# Side-chain replacements in a minibinder for Crotalus pregnancy-specific beta-1-glycoprotein 11-like

The target is pregnancy-specific beta-1-glycoprotein 11-like from Crotalus.

Target sequence: MRWSGLILAVLTLASNFHPSEALRIVQFPPNPQVGRTVFLHVEDAQFPIQCDWFRGNGVNRNRQILKTEYNQVTARGPAYTGREDLWRGCALKIQNVQASDSGPYTLSMLELRGSEFITAVGHLQVSS

Starting binder sequence: QRFNLMGEEYSAEEIKEPLREAVEYYLQTKKSGASPEKVEEIKKRVMRFFNVVEKDLEEEEPSEDREELLRLIKEYKKLLQ

Predicted complex (target, then binder):
Amino acid sequence: MRWSGLILAVLTLASNFHPSEALRIVQFPPNPQVGRTVFLHVEDAQFPIQCDWFRGNGVNRNRQILKTEYNQVTARGPAYTGREDLWRGCALKIQNVQASDSGPYTLSMLELRGSEFITAVGHLQVSS
Amino acid sequence: QRFNLMGEEYSAEEIKEPLREAVEYYLQTKKSGASPEKVEEIKKRVMRFFNVVEKDLEEEEPSEDREELLRLIKEYKKLLQ
């Protein structure tokens, strides 16, 4: 959809609109048990083209899990266990989930029309 | 017809919008007086997006919608120079 009429509205509404830059990351299923598959889904992503996941709070190369560009894996980092994969929309898929997988995960994401990377933190709680 | 692009399903109309928005993003970046390095960065990003979508479309069953989308991508690529 072309937003040509939106150009004028963007000038007025952009001062009143605050596009959500805070991504929400939600685990699914909500109560994953050890041995099952879990996803960290990213809500409201707008055409992500780069997805870079890290274990813990914050971007840190020493805790990188994996990175994709245009749906292709381009890096597997020191925190990659072999059980992770990228799923649609920058979601992180973790197979055979372990209790030690519980905790924070950080996403650094670039959208097709993004001027800069967006950072968000999600949490995984594995039931034992 | 639904098309599988980058792991997700879209209708033809749902694909046209991001194609247009991508080329407009490039043209707006260029018009804004951004550095040559930034303009080249955005050009490469948009060209790669077009190439990925084109490749995914070429794997779909032939249809009028598919051919229109492929033609549109070719036209938009000309605007990237």
């Amino acid at each position: 959809m072309r937003w040509s009429g939106l150009i004028l509205a963007v000038l007025t509404l952009a001062s009143n609109f605050h596009p959500s830059e805070a991504l929400r990351i939600v685990q699914f299923p909500p109560n994953p048990q050890v041995g099952r598959t879990v996803f960290l889904h990213v809500e409201d992503a707008q055409f992500p083209i780069q997805c870079d996941w890290f274990r813990g709070n914050g971007v840190n190369r020493n805790r990188q899990i994996l990175k994709t560009e245009y749906n292709q894996v381009t890096a597997r980092g020191p925190a990659y266990t072999g059980r992770e994969d990228l799923w649609r929309g920058c979601a992180l898929k973790i197979q055979n989930v372990q209790a030690s997988d519980s905790g924070p995960y950080t996403l650094s994401m670039l959208e097709l029309r993004g001027s800069e990377f967006i950072t968000a933190v999600g949490h995984l709680q594995v039931s034992s | 017809q639904r098309f599988n692009l980058m792991g997700e399903e879209y209708s033809a109309e749902e694909i046209k919008e991001p194609l247009r928005e991508a080329v407009e993003y490039y043209l707006q970046t260029k018009k804004s007086g951004a550095s040559p390095e930034k303009v080249e960065e955005i050009k490469k990003r948009v060209m790669r997006f077009f190439n990925v979508v084109e490749k995914d479309l070429e794997e779909e069953e032939p249809s009028e919608d598919r051919e229109e989308l492929l033609r549109l991508i070719k036209e938009y690529k000309k605007l990237l120079q």

All structures and binding outcomes here are computed predictions, and none has been tested by experiment.

## Helix 1 and its surroundings

The first design changes binder Glu21 to Val in helix 1, where the glutamate grazes target Arg113. This variant should bind less tightly than the starting binder, which remains the current lead. No reliable pose emerges, but a short, uncharged valine plausibly suits the nearby arginine less well.

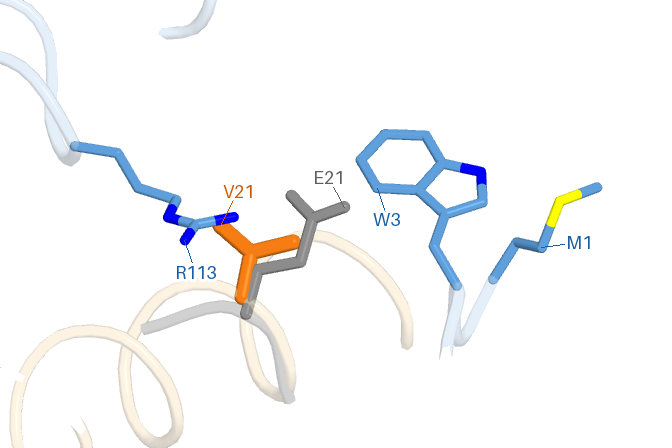
Glu21 to Val near target Met1, Trp3 and Arg113, with the old side chain gray, the new one orange and target residues blue. Only one of the repeated predictions is pictured each time, with dashes for its possible hydrogen bonds; the text follows the consensus of the predictions, so the two can differ.

The next design combines binder Glu21 to Asp with Arg48 to Gln. In helix 2, Arg48 forms a salt bridge with target Glu69 and rests against target Tyr70. Against the current lead, the pair likely loses on binding, and its pose is uncertain. Aspartate shortens the reach toward target Arg113 and glutamine cannot form the salt bridge, so either replacement could be responsible.

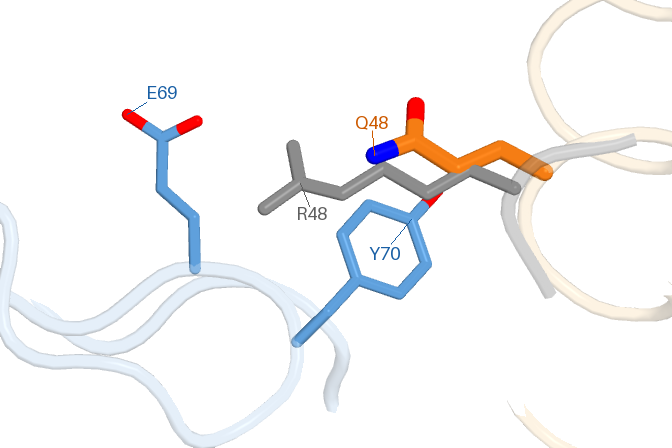
Arg48 to Gln beside target Glu69 and Tyr70.

Binder Met6 to Leu is paired with Tyr25 to Leu. Met6, in a loop, brushes target Pro48 and Asn71, while Tyr25 in helix 1 lies against target Arg113. Together the changes are predicted to help binding, and both carry forward. Leu6 packs against target Phe47 and Tyr70, whereas Leu25 only skims target Leu112 and Arg113. The added nonpolar packing is a plausible cause, although neither replacement is examined alone.

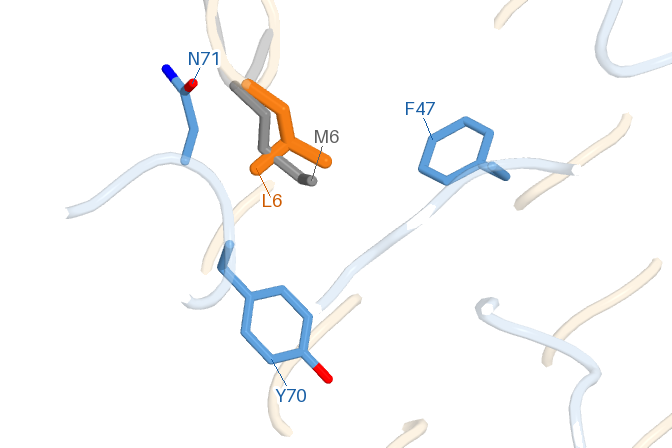
Met6 to Leu with target Phe47, Tyr70 and Asn71.

Binder Glu14 to Met alters a helix 1 residue that forms a salt bridge with target Arg2. Introduced into this binder, the replacement is a predicted setback for binding. The variant has no dependable pose, and the loss of negative charge may be the reason.

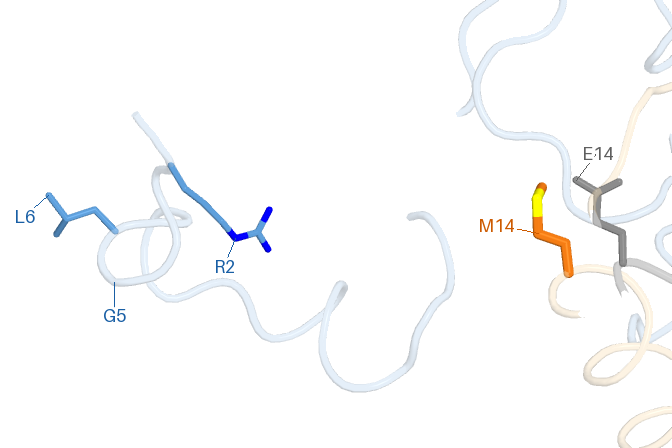
Glu14 to Met near target Arg2, Gly5 and Leu6.

## Contacts around target Phe47, Tyr70 and Arg88

Binder Arg45 to Trp falls in helix 2. The arginine packs against target Ile49 and Leu110 and hydrogen bonds to the backbone of target Leu112 and Gly114, while its own backbone bonds to target Tyr70. Relative to the current lead, the replacement greatly weakens the modelled association and leaves no trustworthy pose. A rigid indole probably cannot reproduce the fit and hydrogen bonding of the slender arginine.

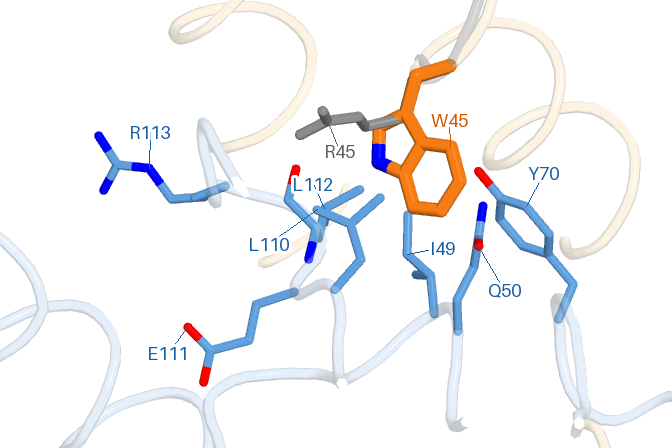
Arg45 to Trp among target Ile49, Gln50, Tyr70 and Leu110 through Arg113.

Another design joins binder Glu9 to Gln with Pro18 to Tyr. Glu9 in strand 2 has no lasting target contact, and Pro18 in helix 1 sits against target Phe47. The variant should bind less tightly than the current lead. Its placement is unresolved; tyrosine may fit poorly in the space proline occupies, but the two effects cannot be separated.

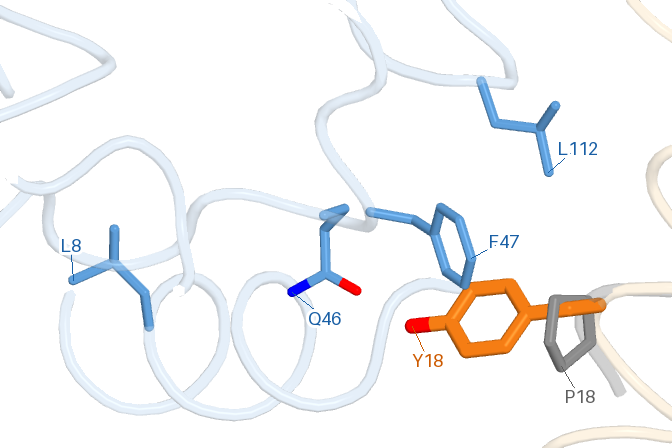
Pro18 to Tyr near target Leu8, Gln46, Phe47 and Leu112.

Binder Val52 to Ala trims a helix 2 side chain that rests on target Tyr70. Against the current lead, it likely wins on binding by a wide margin, and it is retained. Ala52 still contacts Tyr70. Elsewhere, binder Ala22 gains packing against target Leu112, and binder Leu6 loses its contact with target Phe47. The smaller side chain may let the helices settle more snugly against the target.

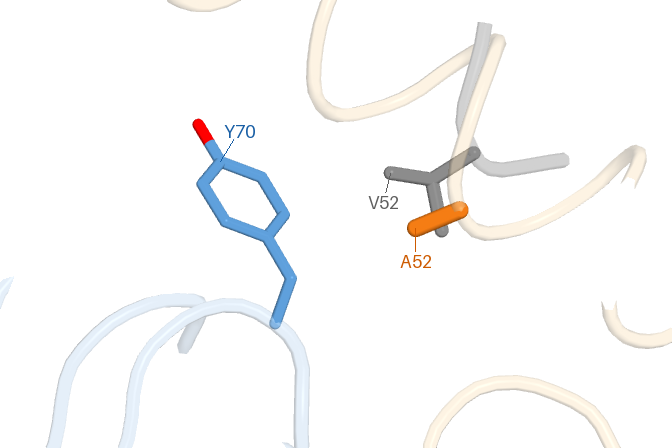
Val52 to Ala beside target Tyr70.

Binder Glu8 to Ile lies in strand 2, where the glutamate leans on target Arg88 and hydrogen bonds to the backbone of target Gly89. The change is expected to hurt binding badly. Ile8 packs against target Pro48 and Gly89, and binder Glu9 picks up a salt bridge with Arg88, but binder Phe49 loses contact with target Phe47. The new contacts apparently cannot make up for a well-placed carboxylate.

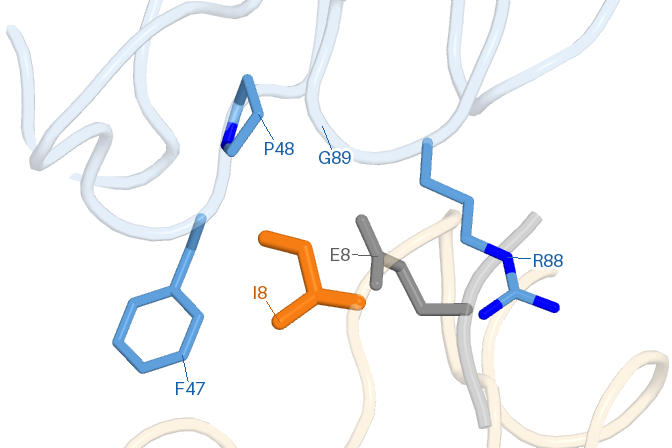
Glu8 to Ile with target Phe47, Pro48, Arg88 and Gly89.

Binder Lys55 to Arg alters a helix 2 residue with no persistent target contact. The replacement is a predicted improvement for binding and joins the current lead. Arg55 hydrogen bonds to the backbone of target Tyr70 and to target Gln72, against which it also packs. The charge is unchanged, so the gain probably reflects arginine's longer reach and additional hydrogen bond donors.

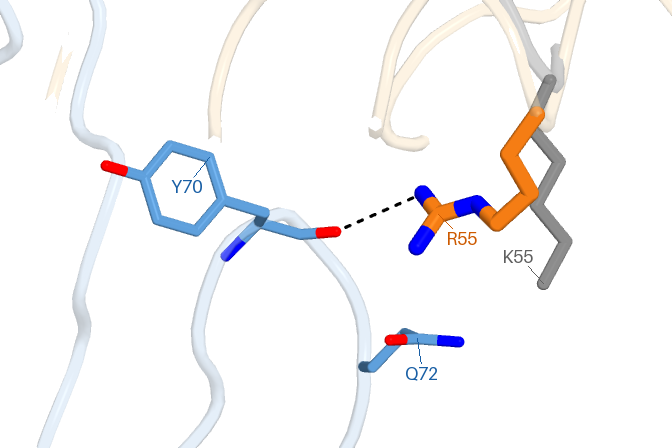
Lys55 to Arg beside target Tyr70 and Gln72.

Binder Glu8 to Ile is then tried with Arg55 present. Here Glu8 forms a salt bridge with target Arg88 in addition to its packing and its bond to the target Gly89 backbone. Relative to the current lead, the replacement sharply weakens the computed association. Ile8 packs only against Gly89, and binder Glu9 again pairs with Arg88. An acid one position along thus appears to be a poor substitute.

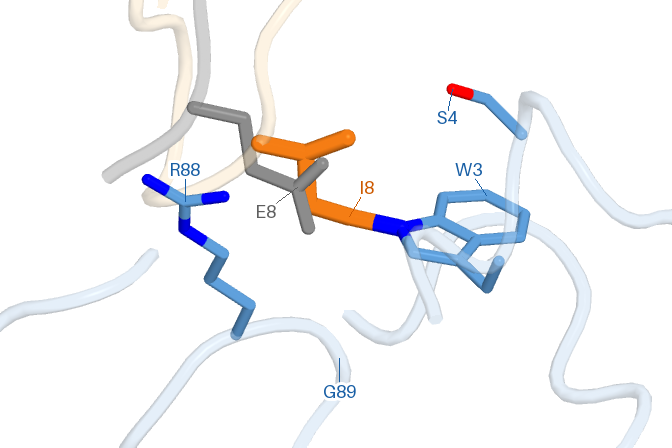
Glu8 to Ile with target Trp3, Ser4, Arg88 and Gly89.

## Helix 1 and the Gly7 loop

Binder Glu17 to Thr is combined with Pro18 to Ala, both in helix 1. Glu17 makes no stable target contact, while Pro18 meets target Phe47. This variant should bind far less tightly than the current lead. Thr17 stays clear of the target and Ala18 still reaches Phe47, but binder Arg55 loses its hydrogen bond to target Gln72. This design alone cannot show which replacement matters.

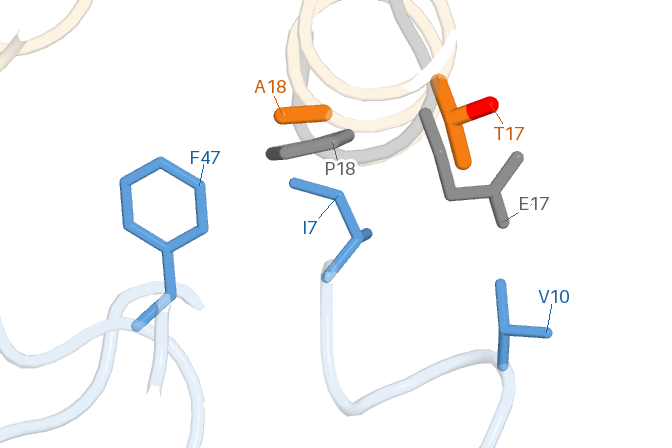
Pro18 to Ala and Glu17 to Thr near target Ile7, Val10 and Phe47.

Binder Pro18 to Ala is next made by itself, removing the ring that lies against target Phe47. Against the current lead, it likely loses heavily on binding, so it could account for the preceding result. Ala18 keeps the Phe47 contact, leaving no obvious explanation. Proline's particular shape, or its constraint on the helix, may be what both alanine and tyrosine lack.

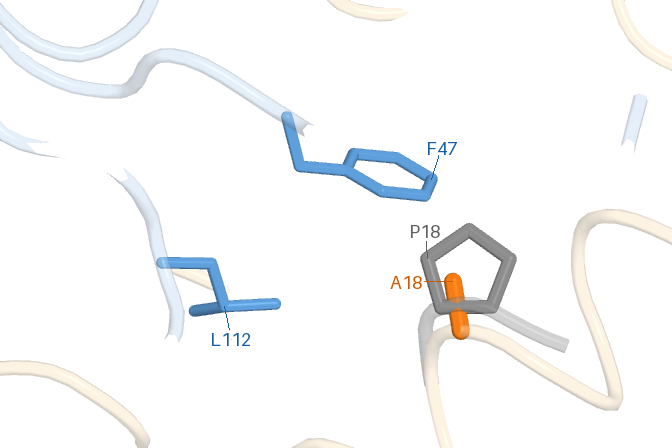
Pro18 to Ala beside target Phe47 and Leu112.

Binder Lys31 to Ala shortens a helix 1 residue that has no regular contact with the target. The change is predicted to be roughly neutral for binding and is not kept. Ala31 likewise stays out of the interface, which probably explains the tolerance.

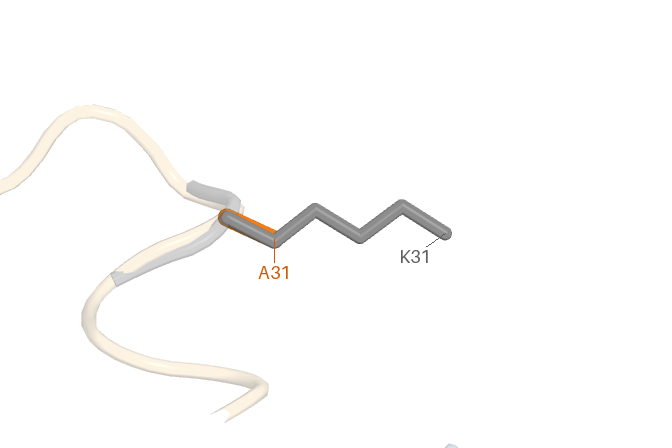
Lys31 to Ala, with no target residue close enough to be drawn.

Binder Gly7 to His adds a side chain to a loop position that lightly touches target Asn71. The replacement is a major predicted setback for binding. His7 finds no stable contact, and the pose moves. Binder Glu21, Leu25 and Gln28 gain contacts with target Phe47, Leu112 and Arg113, respectively. However, binder Leu6 comes off target Tyr70, Glu8 loses its bond to target Gly89, and the Arg45 backbone loses its bond to Tyr70. The loop may need glycine's small size or backbone freedom.

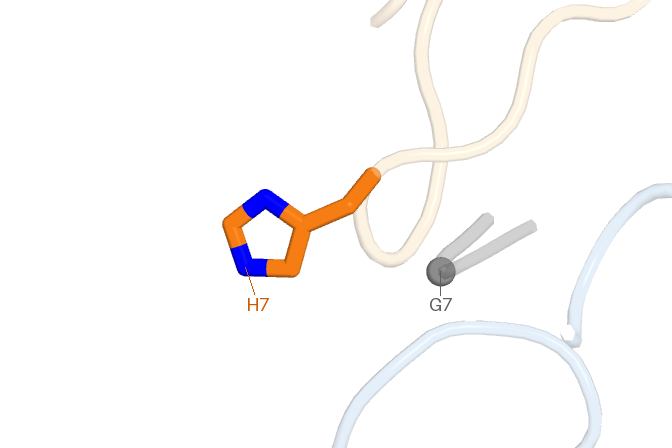
Gly7 to His, with no target residue within drawing range.

Binder Glu14 to Lys reverses the charge of a helix 1 residue that, in the current lead, has no consistent target contact. The replacement greatly weakens the modelled association. Lys14 also lacks a steady partner, and the binder shifts. Its Glu21 gains a salt bridge with target Arg113, and its Leu25 packs against target Leu112 and Arg113, while its Leu6 leaves target Tyr70 and its Glu8 leaves target Arg88 and Gly89. Direct contacts at position 14 do not explain this, but the methionine and lysine results together suggest a preference for negative charge.

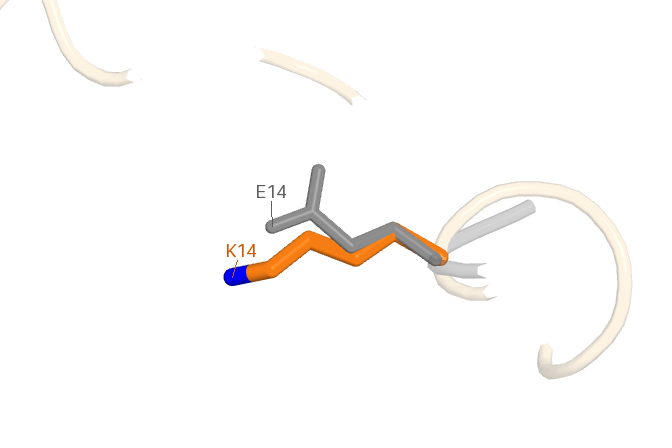
Glu14 to Lys, with no target residue near enough to be shown.

## Position 45 of helix 2

Binder Arg45 to Ala removes the side chain that lies against target Ile49 and Leu110 and bonds to the backbone of target Leu112 and Gly114. The variant should bind much less tightly than the current lead. It yields no credible pose, presumably because a methyl group can supply neither the extended packing nor the hydrogen bonds.

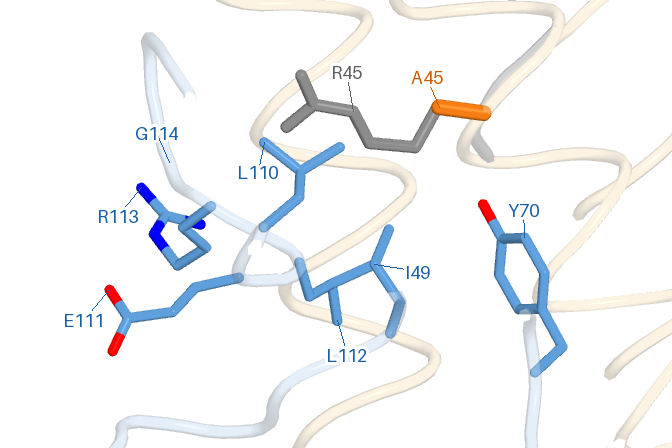
Arg45 to Ala among target Ile49, Tyr70 and Leu110 through Gly114.

Binder Arg45 to Lys keeps a positive charge at the same site, beside target Ile49, Leu110, Leu112 and Gly114. Against the current lead, it likely loses on binding by a large margin. Lys45 retains the Ile49 packing and the hydrogen bonds to target Tyr70, Leu112 and Gly114, but no longer packs against Leu110. Taken with tryptophan and alanine, this suggests that the site favors arginine's length and flat guanidinium group, and that charge alone is insufficient.

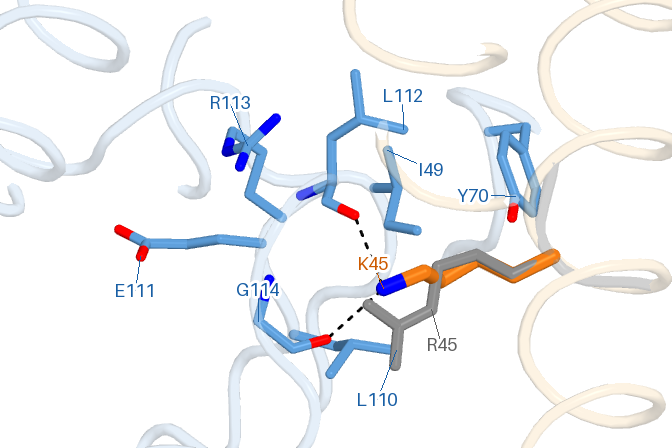
Arg45 to Lys among target Ile49, Tyr70 and Leu110 through Gly114.

## What the predictions favor at this interface

The best design carries Met6 to Leu, Tyr25 to Leu, Val52 to Ala and Lys55 to Arg. It has a confidently modelled interface and is predicted to bind far better than the starting binder.

Final binder sequence: QRFNLLGEEYSAEEIKEPLREAVELYLQTKKSGASPEKVEEIKKRVMRFFNAVERDLEEEEPSEDREELLRLIKEYKKLLQ

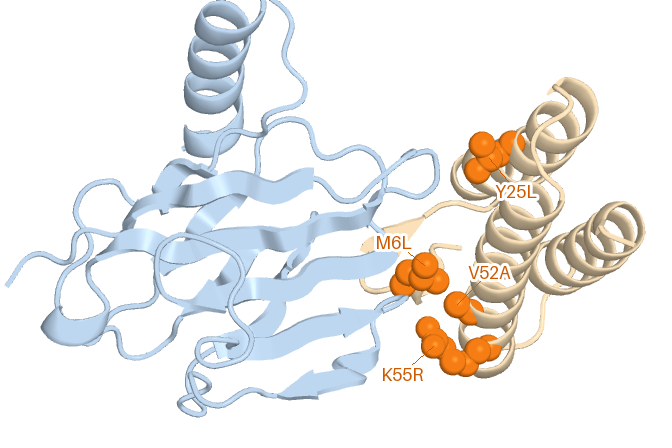
The final complex, with the target pale blue, the binder pale orange and side chains that differ from the start as orange spheres.

The predictions favor arginine at binder position 45, reaching target Ile49, Leu110 and the backbone of Leu112 and Gly114. They also favor glutamate at 8 for target Arg88 and Gly89, arginine at 55 for target Tyr70 and Gln72, and a small alanine at 52 against Tyr70.

In the final model, binder Leu6, Arg48 and Phe49 also surround target Tyr70, and Arg48 pairs with target Glu69. Binder Tyr10, Pro18 and Phe49 cover target Phe47, binder Ala22 and Phe49 meet target Leu112, and binder Glu21 engages target Arg113. Leucines at 6 and 25 are supported only as a pair, and Tyr10, Ala22 and Phe49 are never varied.

The predictions argue against replacing binder Arg45, even with lysine, and against trading Glu8 for a nonpolar residue. They also disfavor adding bulk at Gly7, giving up the Pro18 ring, and removing the negative charge at Glu14 or Glu21.